# Fitting a Helical Minibinder to LD-Carboxypeptidase

Let us begin with a tyrosine. It sat in a loop of our target, an LD-carboxypeptidase from Pseudomonadota, with two glutamates close by in the sequence. Every structure and binding judgment here came from computation, and none from experiment.

Target sequence: MQRRSFLQLGVTGALATGLPLPAFAKQGHRPRRLKPGDTVALVAPASVTYESLELQLALETLDALGLKAKVGDHVMDRFGYLAGEDQDRAADINAAFADSRIDAVFALRGGWGASRVLPYLDFDVIRKNPKILLGYSDITSLLNAVFAKTGLITFHGPNVMSRWNDFTHQGMRRVLFDARAEAYENPVIIDDDLVARDHRIQTITSGIAQGPLIGGNLTLMSALLGSPYLPSLSGAILFLEDVGEAIYRVDRMLTQLSLSGELRKVSGIVFGHFTGVEPNPGLGNFALMDILKQHCEPLGVPCYFGAMIGHIEQQSTVPIGAHARMNADKGELVLTASAVR

Starting binder, 93 residues: MSWIEELAEDVAAELRRRYGEINEEVLELIMHVLMQEFYEFVELTAPRKVLRILRKNGEETSITEEQLAEVIAEVARRYGAEEYYPAFRRELR

The predicted pose of the binder on its target:
């Protein structure tokens, strides 16, 4: 099957019936999987790194993952709160994709600024040289833009500066090294108790949906509205997380998605964690779940909350542009094929 | 401004209040580094990183890593933040 393309199976049916080839509505291009000893370009698309120890720890992390590092020329640059000027931060990404000695591109950290580099990316070079691109948070902008412009599957998962506990690095390994059609399940932790109390899912709307995974940080997804860098949400399983936002700001961003018309196009929604979104305890406010239900229940699509996605200690690696099936009743999300080849 | 950013600003302000001999540009650097630390969940290194910044920039202090952890934890409690950052729950001596 790998040697016989997806197109050959679908083309046989389409050519026989006269149906057009699915040139635009398809699973993204799979980059090659990682292997031990592969070389990763370390790039800083967003915020500055102030201390050389941080870079040292990042290099030690990559070494512990079994990977060699090529540090981008501008990773330690400083331009205000950015890791250098927009064109320099973009140049490190373009160079990494152009260099045949580089097997993957990992973002050092998030913060702010990745959206600013998008006009300077060479999407033709990226399209011609597919490889793993990994990050999250502010890197959401980069991941979605690369998928939108090139069709390359990108990976929403830990930045190199993230915490790489067993759950997190084993999950990344299953997706990026082992090429598993990953089943994303919440950990069951029973700590001196009869039942697991942490990491429980909550169903918002029952059902099963299928589609390409698209999403990331809600703030950055909403910031891409109206640009050519946001992938179409038509038929997508939309996944969303955020951090440190007030309840009304989450409401505002979901309202932006709704008013743009994009939210109603999805086939399903998977909420990760909204870390540090503080409820106002007063009677004149909503809880987070109130606003999620208000936006999502009228859509009538499967929707659940609590996937291991977001600014949390145990973080999944989730491929943007890969096809998945969700079961909102069970809080299950399963890739229908591997996201790497 | 998110409460995480306000937390970092308040930690820097508390350091200024307690240890007013620290250079203001160094405090500003500490504030920005703390913002990154809190957003990236690398809180286990925050007191050590603050101490390293102080010493690297010529701020001779008797401040200990433990005292810095106590300052961070005290300010974090004002935000209910210890629930998200277990290192802020370090026992006080």
């Amino acid at each position: 099957m790998q040697r016989r393309s997806f197109l050959q199976l679908g083309v046989t049916g389409a050519l026989a019936t006269g149906l057009p080839l699915p040139a635009f509505a398809k699973q993204g291009h799979r980059p090659r999987r990682l292997k031990p000893g592969d070389t990763v370009a370390l790039v800083a698309p967003a915020s500055v790194t102030y201390e050389s120890l941080e870079l040292q720890l990042a290099l030690e992390t990559l070494d512990a993952l079994g990977l060699k590092a090529k540090v981008g020329d501008h990773v330690m640059d400083r331009f205000g709160y950015l890791a250098g000027e927009d064109q320099d931060r973009a140049a490190d990404i373009n160079a990494a994709f152009a260099d045949s000695r580089i097997d993957a591109v990992f973002a050092l950290r998030g913060g702010w600024g990745a959206s600013r580099v998008l006009p300077y990316l060479d999407f033709d070079v990226i399209r011609k040289n597919p490889k793993i691109l990994l990050g999250y948070s502010d890197i959401t902008s980069l991941l979605n833009a690369v998928f939108a412009k090139t069709g390359l599957i990108t990976f929403h998962g830990p930045n190199v500066m993230s915490r790489w506990n067993d759950f997190t690095h084993q999950g990344m390994r299953r997706v990026l090294f082992d090429a598993r059609a990953e089943a994303y399940e919440n950990p069951v932790i029973i700590d001196d108790d009869l039942v697991a109390r942490d990491h429980r899912i909550q169903t918002i709307t029952s059902g099963i949906a299928q589609g390409p995974l698209i999403g990331g940080n809600l703030t950055l997804m909403s910031a891409l509205l109206g640009s050519p860098y946001l992938p179409s949400l038509s038929g997508a399983i939309l996944f969303l997380e955020d951090v440190g936002e007030a309840i009304y700001r989450v409401d505002r961003m979901l309202t932006q998605l709704s008013l743009s018309g994009e939210l109603r196009k999805v086939s399903g929604i998977v909420f990760g964690h909204f870390t540090g979104v503080e409820p106002n305890p007063g009677l004149g406010n909503f809880a987070l779940m109130d606003i999620l239900k208000q936006h999502c229940e009228p859509l009538g699509v499967p929707c659940y909350f609590g996937a291991m996605i977001g600014h949390i200690e145990q973080q999944s690696t989730v491929p943007i542009g890969a096809h998945a099936r969700m079961n909102a009743d069970k809080g299950e999300l399963v890739l229908t094929a591997s996201a790497v080849r | 401004m998110s409460w995480i950013e306000e937390l970092a600003e308040d930690v820097a302000a508390e350091l200024r209040r307690r240890y007013g001999e620290i250079n203001e540009e160094v405090l500003e650097l500490i504030m920005h580094v703390l913002m990154q630390e809190f957003y990236e969940f690398v809180e286990l290194t925050a007191p050590r990183k603050v101490l390293r910044i102080l010493r690297k920039n010529g701020e001779e202090t008797s401040i200990t890593e433990e005292q810095l952890a106590e300052v961070i934890a005290e300010v974090a409690r004002r935000y209910g933040a210890e629930e998200y950052y277990p290192a802020f729950r370090r026992e006080l001596r």

That tyrosine was the target's Y50, and the binder's second helix laid L29, H32, V33 and Q36 against it. Farther along, binder E40 formed a salt bridge with target R109, while binder W3, on the first helix, hydrogen-bonded to the backbone of target G276. Each candidate was built from the best design so far.

## 1. L29E and V33Y

With the starting design as the baseline, L29E and V33Y sharply lowered predicted affinity. Both original side chains had rested on target Y50, and the variant could not be placed reliably. A charge and a bulky ring may have spoiled that nonpolar contact, though we cannot separate their effects.

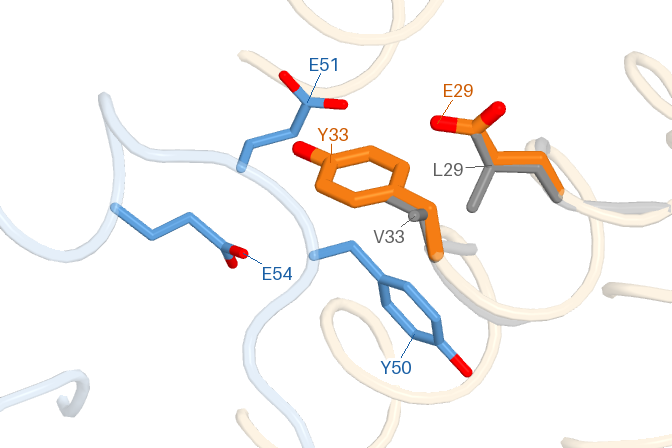
L29E and V33Y laid onto the earlier pose near target Y50, E51 and E54, with old side chains gray, new ones orange and target residues blue. These views use one predicted model apiece and draw its polar contacts as dashes; the text follows the consensus of the predictions, so the two can differ.

## 2. F41R and Y84G

For F41R with Y84G, the prediction was a steep decline from the starting design. Binder F41, on the second helix, had touched target T275 and H311, and the binder's loop residue Y84 had covered target G276. No dependable binding arrangement emerged, perhaps because two aromatic surfaces disappeared together.

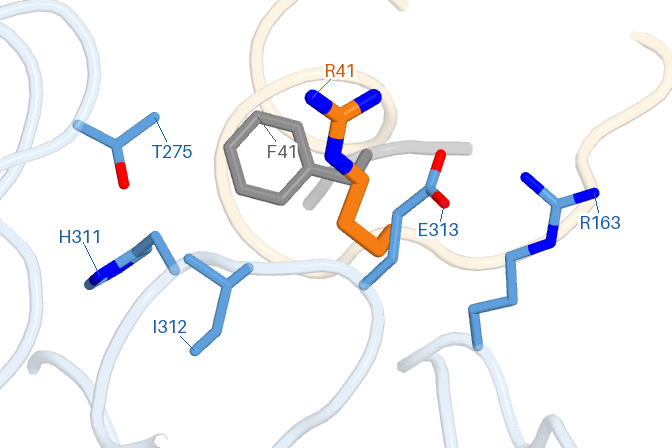
F41R laid onto the earlier pose, beside target R163, T275 and H311.

## 3. Q36S and E43T

Looking at Q36S and E43T, the computed verdict was strongly unfavorable. Binder Q36 had hydrogen-bonded to the backbone of target V48, a reach serine may have lacked. Removing the binder's loop charge at E43, near target E313, did not rescue the pair, and the new contacts remained uncertain.

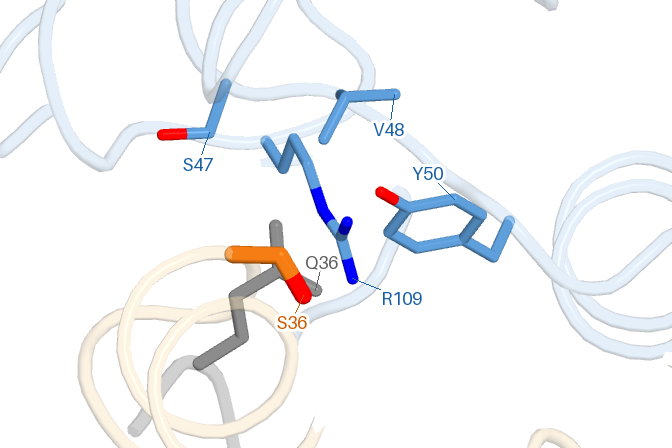
Q36S with target S47, V48, Y50 and R109.

## 4. F41I

When the binder took on F41I, the result was an improvement in predicted binding. Isoleucine kept the contact with target H311 and exchanged T275 for I312, suggesting that a branched hydrophobe suited this patch. Binder H32 also reached target Y81, and binder Y39 reached target W112, although binder K56 lost its salt bridge to target E51. F41I was carried forward.

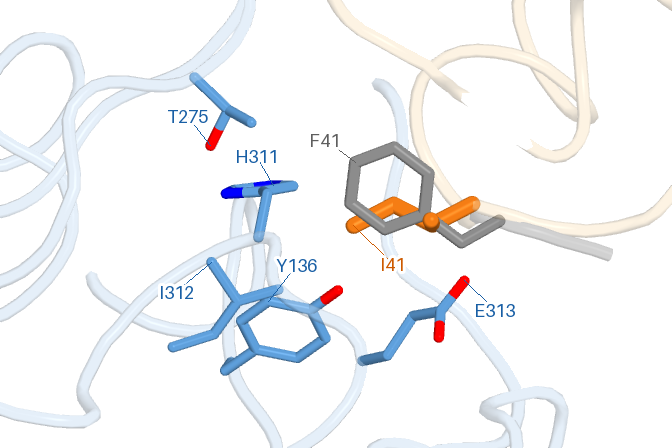
F41I among target Y136, T275, H311, I312 and E313.

## 5. L29I and K56E

Against the best design so far, L29I and K56E raised predicted affinity. On the binder's third helix, K56 had only grazed target S52, whereas E56 hydrogen-bonded to both its side chain and its backbone. Binder N57 gained a hydrogen bond to the backbone of target Y50, while binder I29 merely brushed that tyrosine. The new bonds plausibly outweighed repulsion from target E51, but neither mutation was tested alone. Both were kept.

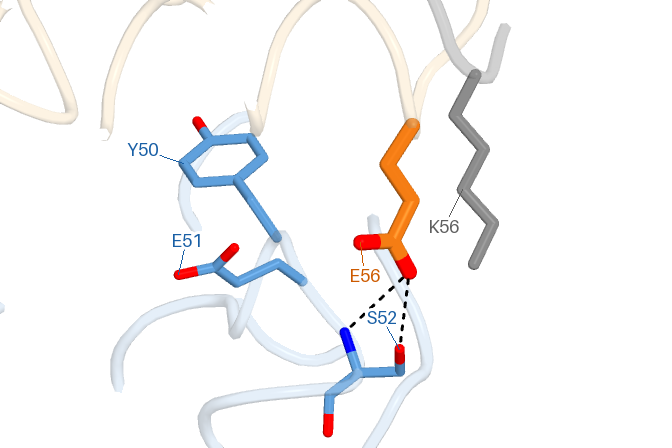
K56E beside target Y50, E51 and S52.

## 6. E25R, V33T and Q36Y

The affinity forecast for E25R, V33T and Q36Y was a decline from the best design so far. Along the second helix, R25 replaced a salt bridge to target R78 with a like charge, and T33 nearly let go of target Y50. Binder Y36 found target S47, V48, Y81 and W112 but gave up the hydrogen bond to V48. Its new contacts apparently did not cover the losses.

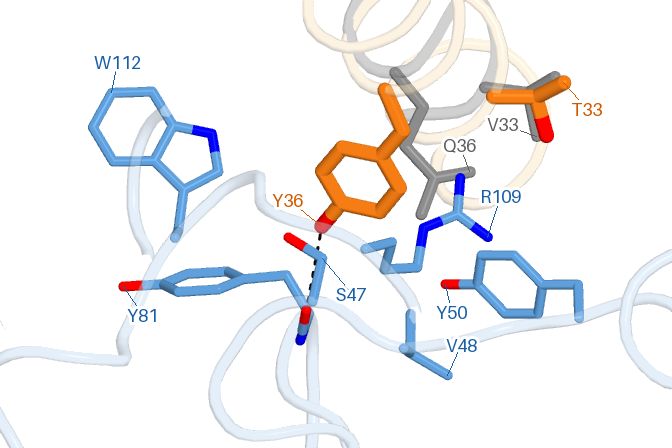
Q36Y and V33T with target S47, V48, Y50, Y81 and W112.

## 7. E40H and Y79S

For E40H and Y79S, the modelled verdict was heavily unfavorable. Binder E40 had paired with target R109, while Y79, on the binder's fourth helix, had only skimmed target P279 and N280. The variant found no convincing placement. A largely neutral histidine would be a poor partner for arginine, making it the likelier culprit.

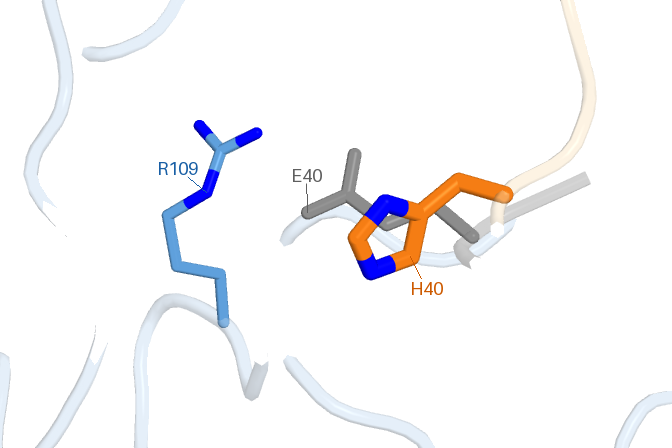
E40H beside target R109.

## 8. E40W, N57Y and A81Y

Giving the binder E40W, N57Y and A81Y brought a large loss of predicted binding. These replaced the acid facing target R109, the asparagine bonded to target Y50, and a small loop residue near target P279. Three large rings may have crowded the interface, but the complex was too uncertain to tell.

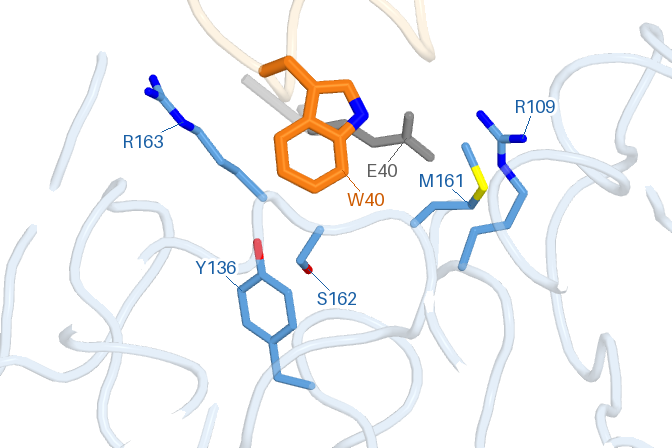
E40W among target R109, Y136, M161, S162 and R163.

## 9. V42I, E56R and A81V

Relative to the best design so far, V42I, E56R and A81V greatly lowered expected affinity. None of the new residues held a lasting target contact. The binder's loop position 42 left target T275, and position 56 lost its hydrogen bonds to target S52. Arginine cannot accept hydrogen bonds as glutamate does, which may explain part of the drop.

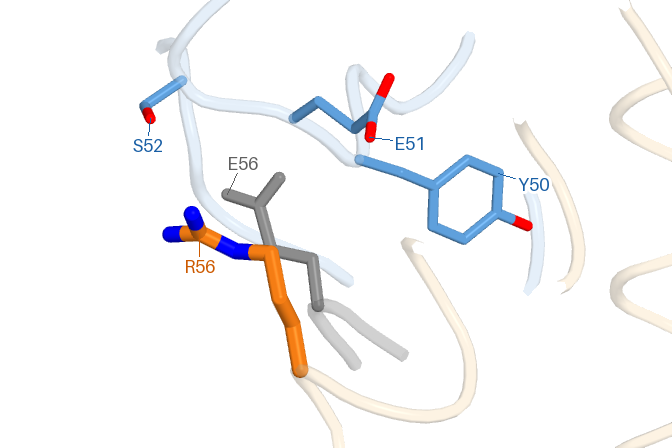
E56R near target Y50, E51 and S52.

## 10. E37M, I41F and T45P

The computed assessment of E37M, I41F and T45P was an improvement over the best design so far. Binder M37 removed a negative charge near target E54, probably easing repulsion. Binder I41 had by now lost steady contact, and the restored phenylalanine settled on a different patch, target S162 and R163.

The binder's loop residue P45 made no lasting contact, but binder E43 and K49 gained salt bridges to target R163 and E51, respectively. The credit could not be divided, and all three mutations went forward.

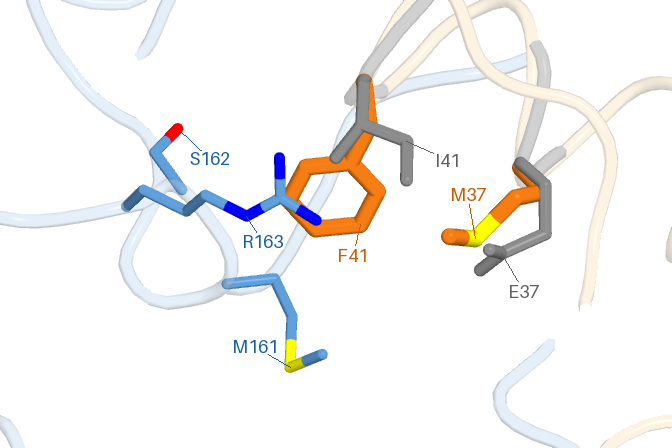
I41F and E37M beside target M161, S162 and R163.

## 11. V33K, F38Q and Y84S

Turning to V33K, F38Q and Y84S, the predicted verdict was strongly unfavorable. Binder position 33 traded packing against target Y50 for a salt bridge to target E54, bringing a positive charge near target R109. Binder F38 and Y84 had both lain against target G276, and their polar replacements did not. Lost nonpolar packing was a plausible common cause.

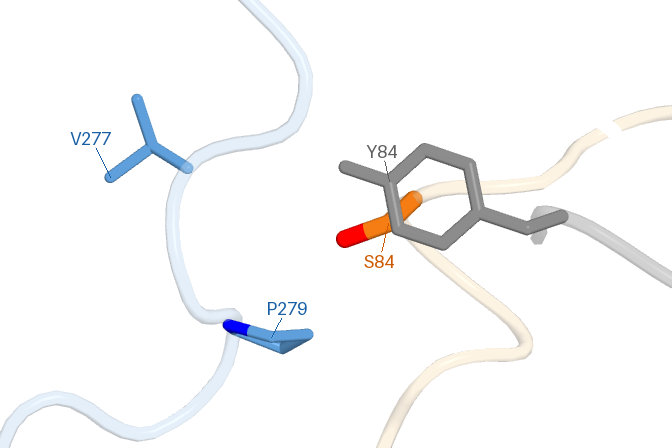
Y84S near target V277 and P279, with the old binder laid onto the new pose.

## 12. Q36E

Once the binder took on Q36E, modelled binding weakened. Glutamine had hydrogen-bonded to target R109 and the backbone of target V48, whereas glutamate bonded to target S47 instead. Binder E40 also lost its salt bridge to R109. We might expect another acid to suit a nearby arginine, but this position seemed to prefer an amide, which can both donate and accept hydrogen bonds.

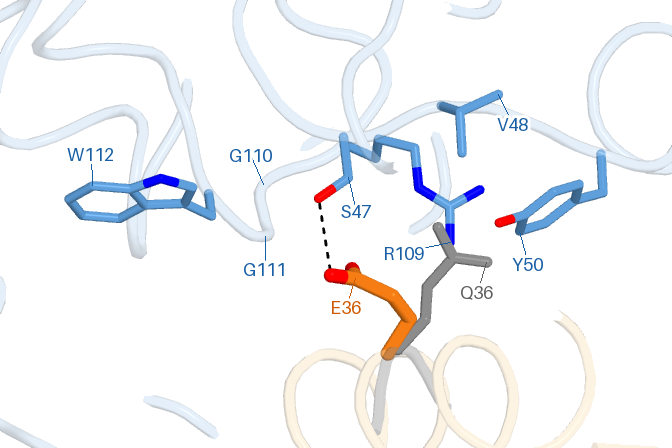
Q36E among target S47, V48, Y50, R109 and W112.

## 13. E43D and I53L

With the best design so far as the baseline, E43D and I53L cut predicted affinity severely. The shorter D43 lost the salt bridge to target R163, and binder F41 slipped off target S162. On the third helix, L53 touched target Y50 and E51 just as isoleucine had. The contacts did not readily explain so large a fall.

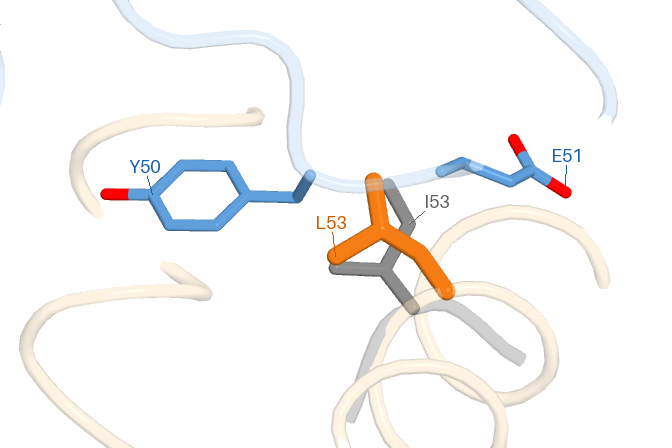
I53L beside target Y50 and E51.

## 14. E40D and F41Y

For E40D with F41Y, the prediction showed no real departure from the best design so far. Binder D40 preserved the salt bridge to target R109. Binder Y41 stayed against target R163 and hydrogen-bonded to the backbone of target M161. Retaining an acid and a ring appeared sufficient, but the pair was not adopted.

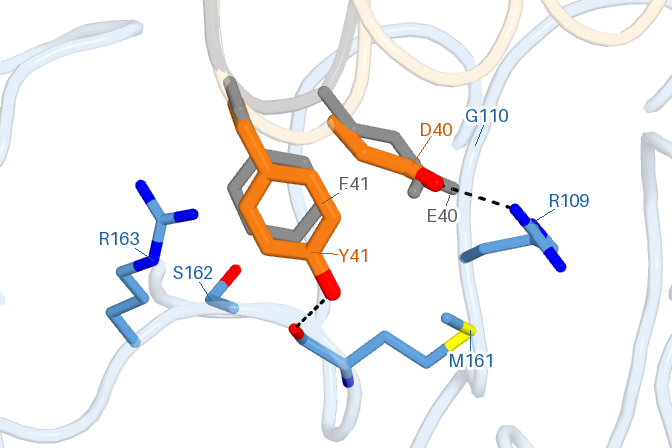
F41Y and E40D with target R109, M161, S162 and R163.

## 15. I22R and N23D

Looking at I22R and N23D, the computed verdict was neutral. Neither of these binder loop positions held a steady target contact before or after, which probably explained their tolerance of charge. The mutations were not kept.

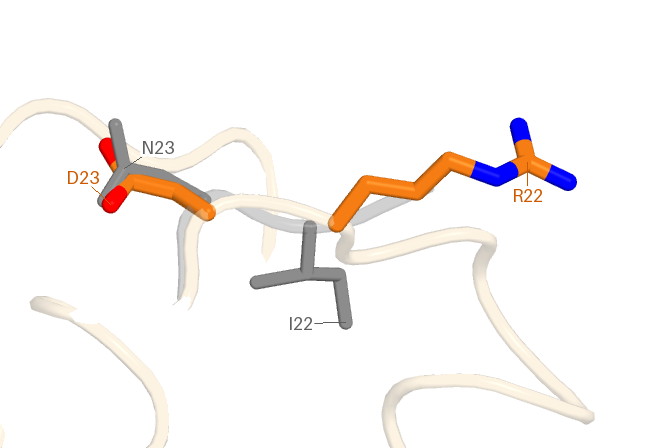
I22R and N23D, with no target residue close enough to draw.

## 16. E43D

When the binder took on E43D alone, predicted binding was essentially unchanged, and the mutation was left behind. The salt bridge to target R163 vanished again, so it appeared dispensable. That pointed to I53L, alone or in combination with E43D, as the trouble in candidate 13. Isoleucine's branching may have fitted the target better than leucine's.

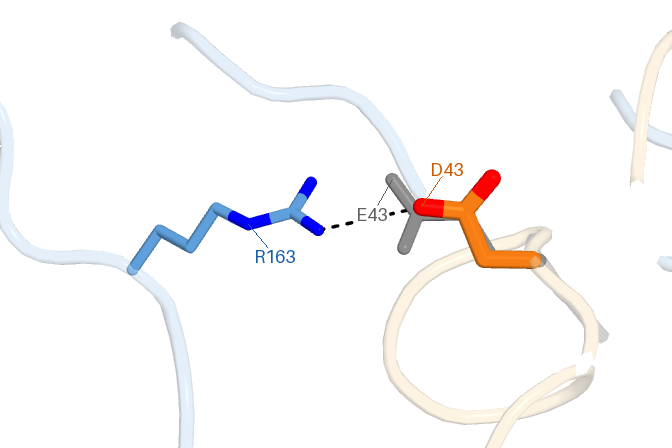
E43D beside target R163.

## What this target wants from a binder

The best design overall was candidate 10, predicted to bind far better than the start. It carried L29I, E37M, T45P and K56E, with position 41 back at phenylalanine.

Final sequence: MSWIEELAEDVAAELRRRYGEINEEVLEIIMHVLMQMFYEFVELPAPRKVLRILRENGEETSITEEQLAEVIAEVARRYGAEEYYPAFRRELR

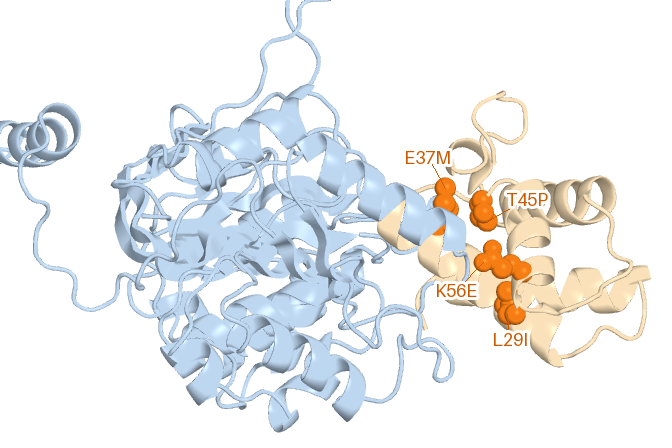
The final complex, with the target pale blue, the binder pale orange and side chains that differ from the start as orange spheres.

The predictions favored surrounding target Y50 with binder H32, V33, I53 and N57, keeping compact, branched hydrophobes at 33 and 53. They also favored well-matched polar groups: glutamine at binder position 36 for target V48 and R109, an acid at 40 for R109, and glutamate at 56 for target S52. Near target E54, the best design had an uncharged residue at 37.

Aromatic side chains filled out the modelled interface, with binder W3, F38 and Y84 at target G276, and binder Y39 against target W112 and V243. Binder position 41 accommodated isoleucine, phenylalanine or tyrosine, depending on its neighbors.

The predictions disfavored candidates that replaced the amide at 36, removed the acid at 40, stripped rings from beside target G276, or set positive charges against target R78 or R109. Most of those mutations came in groups, so the preference for glutamine over glutamate at 36 was the most directly supported of these warnings.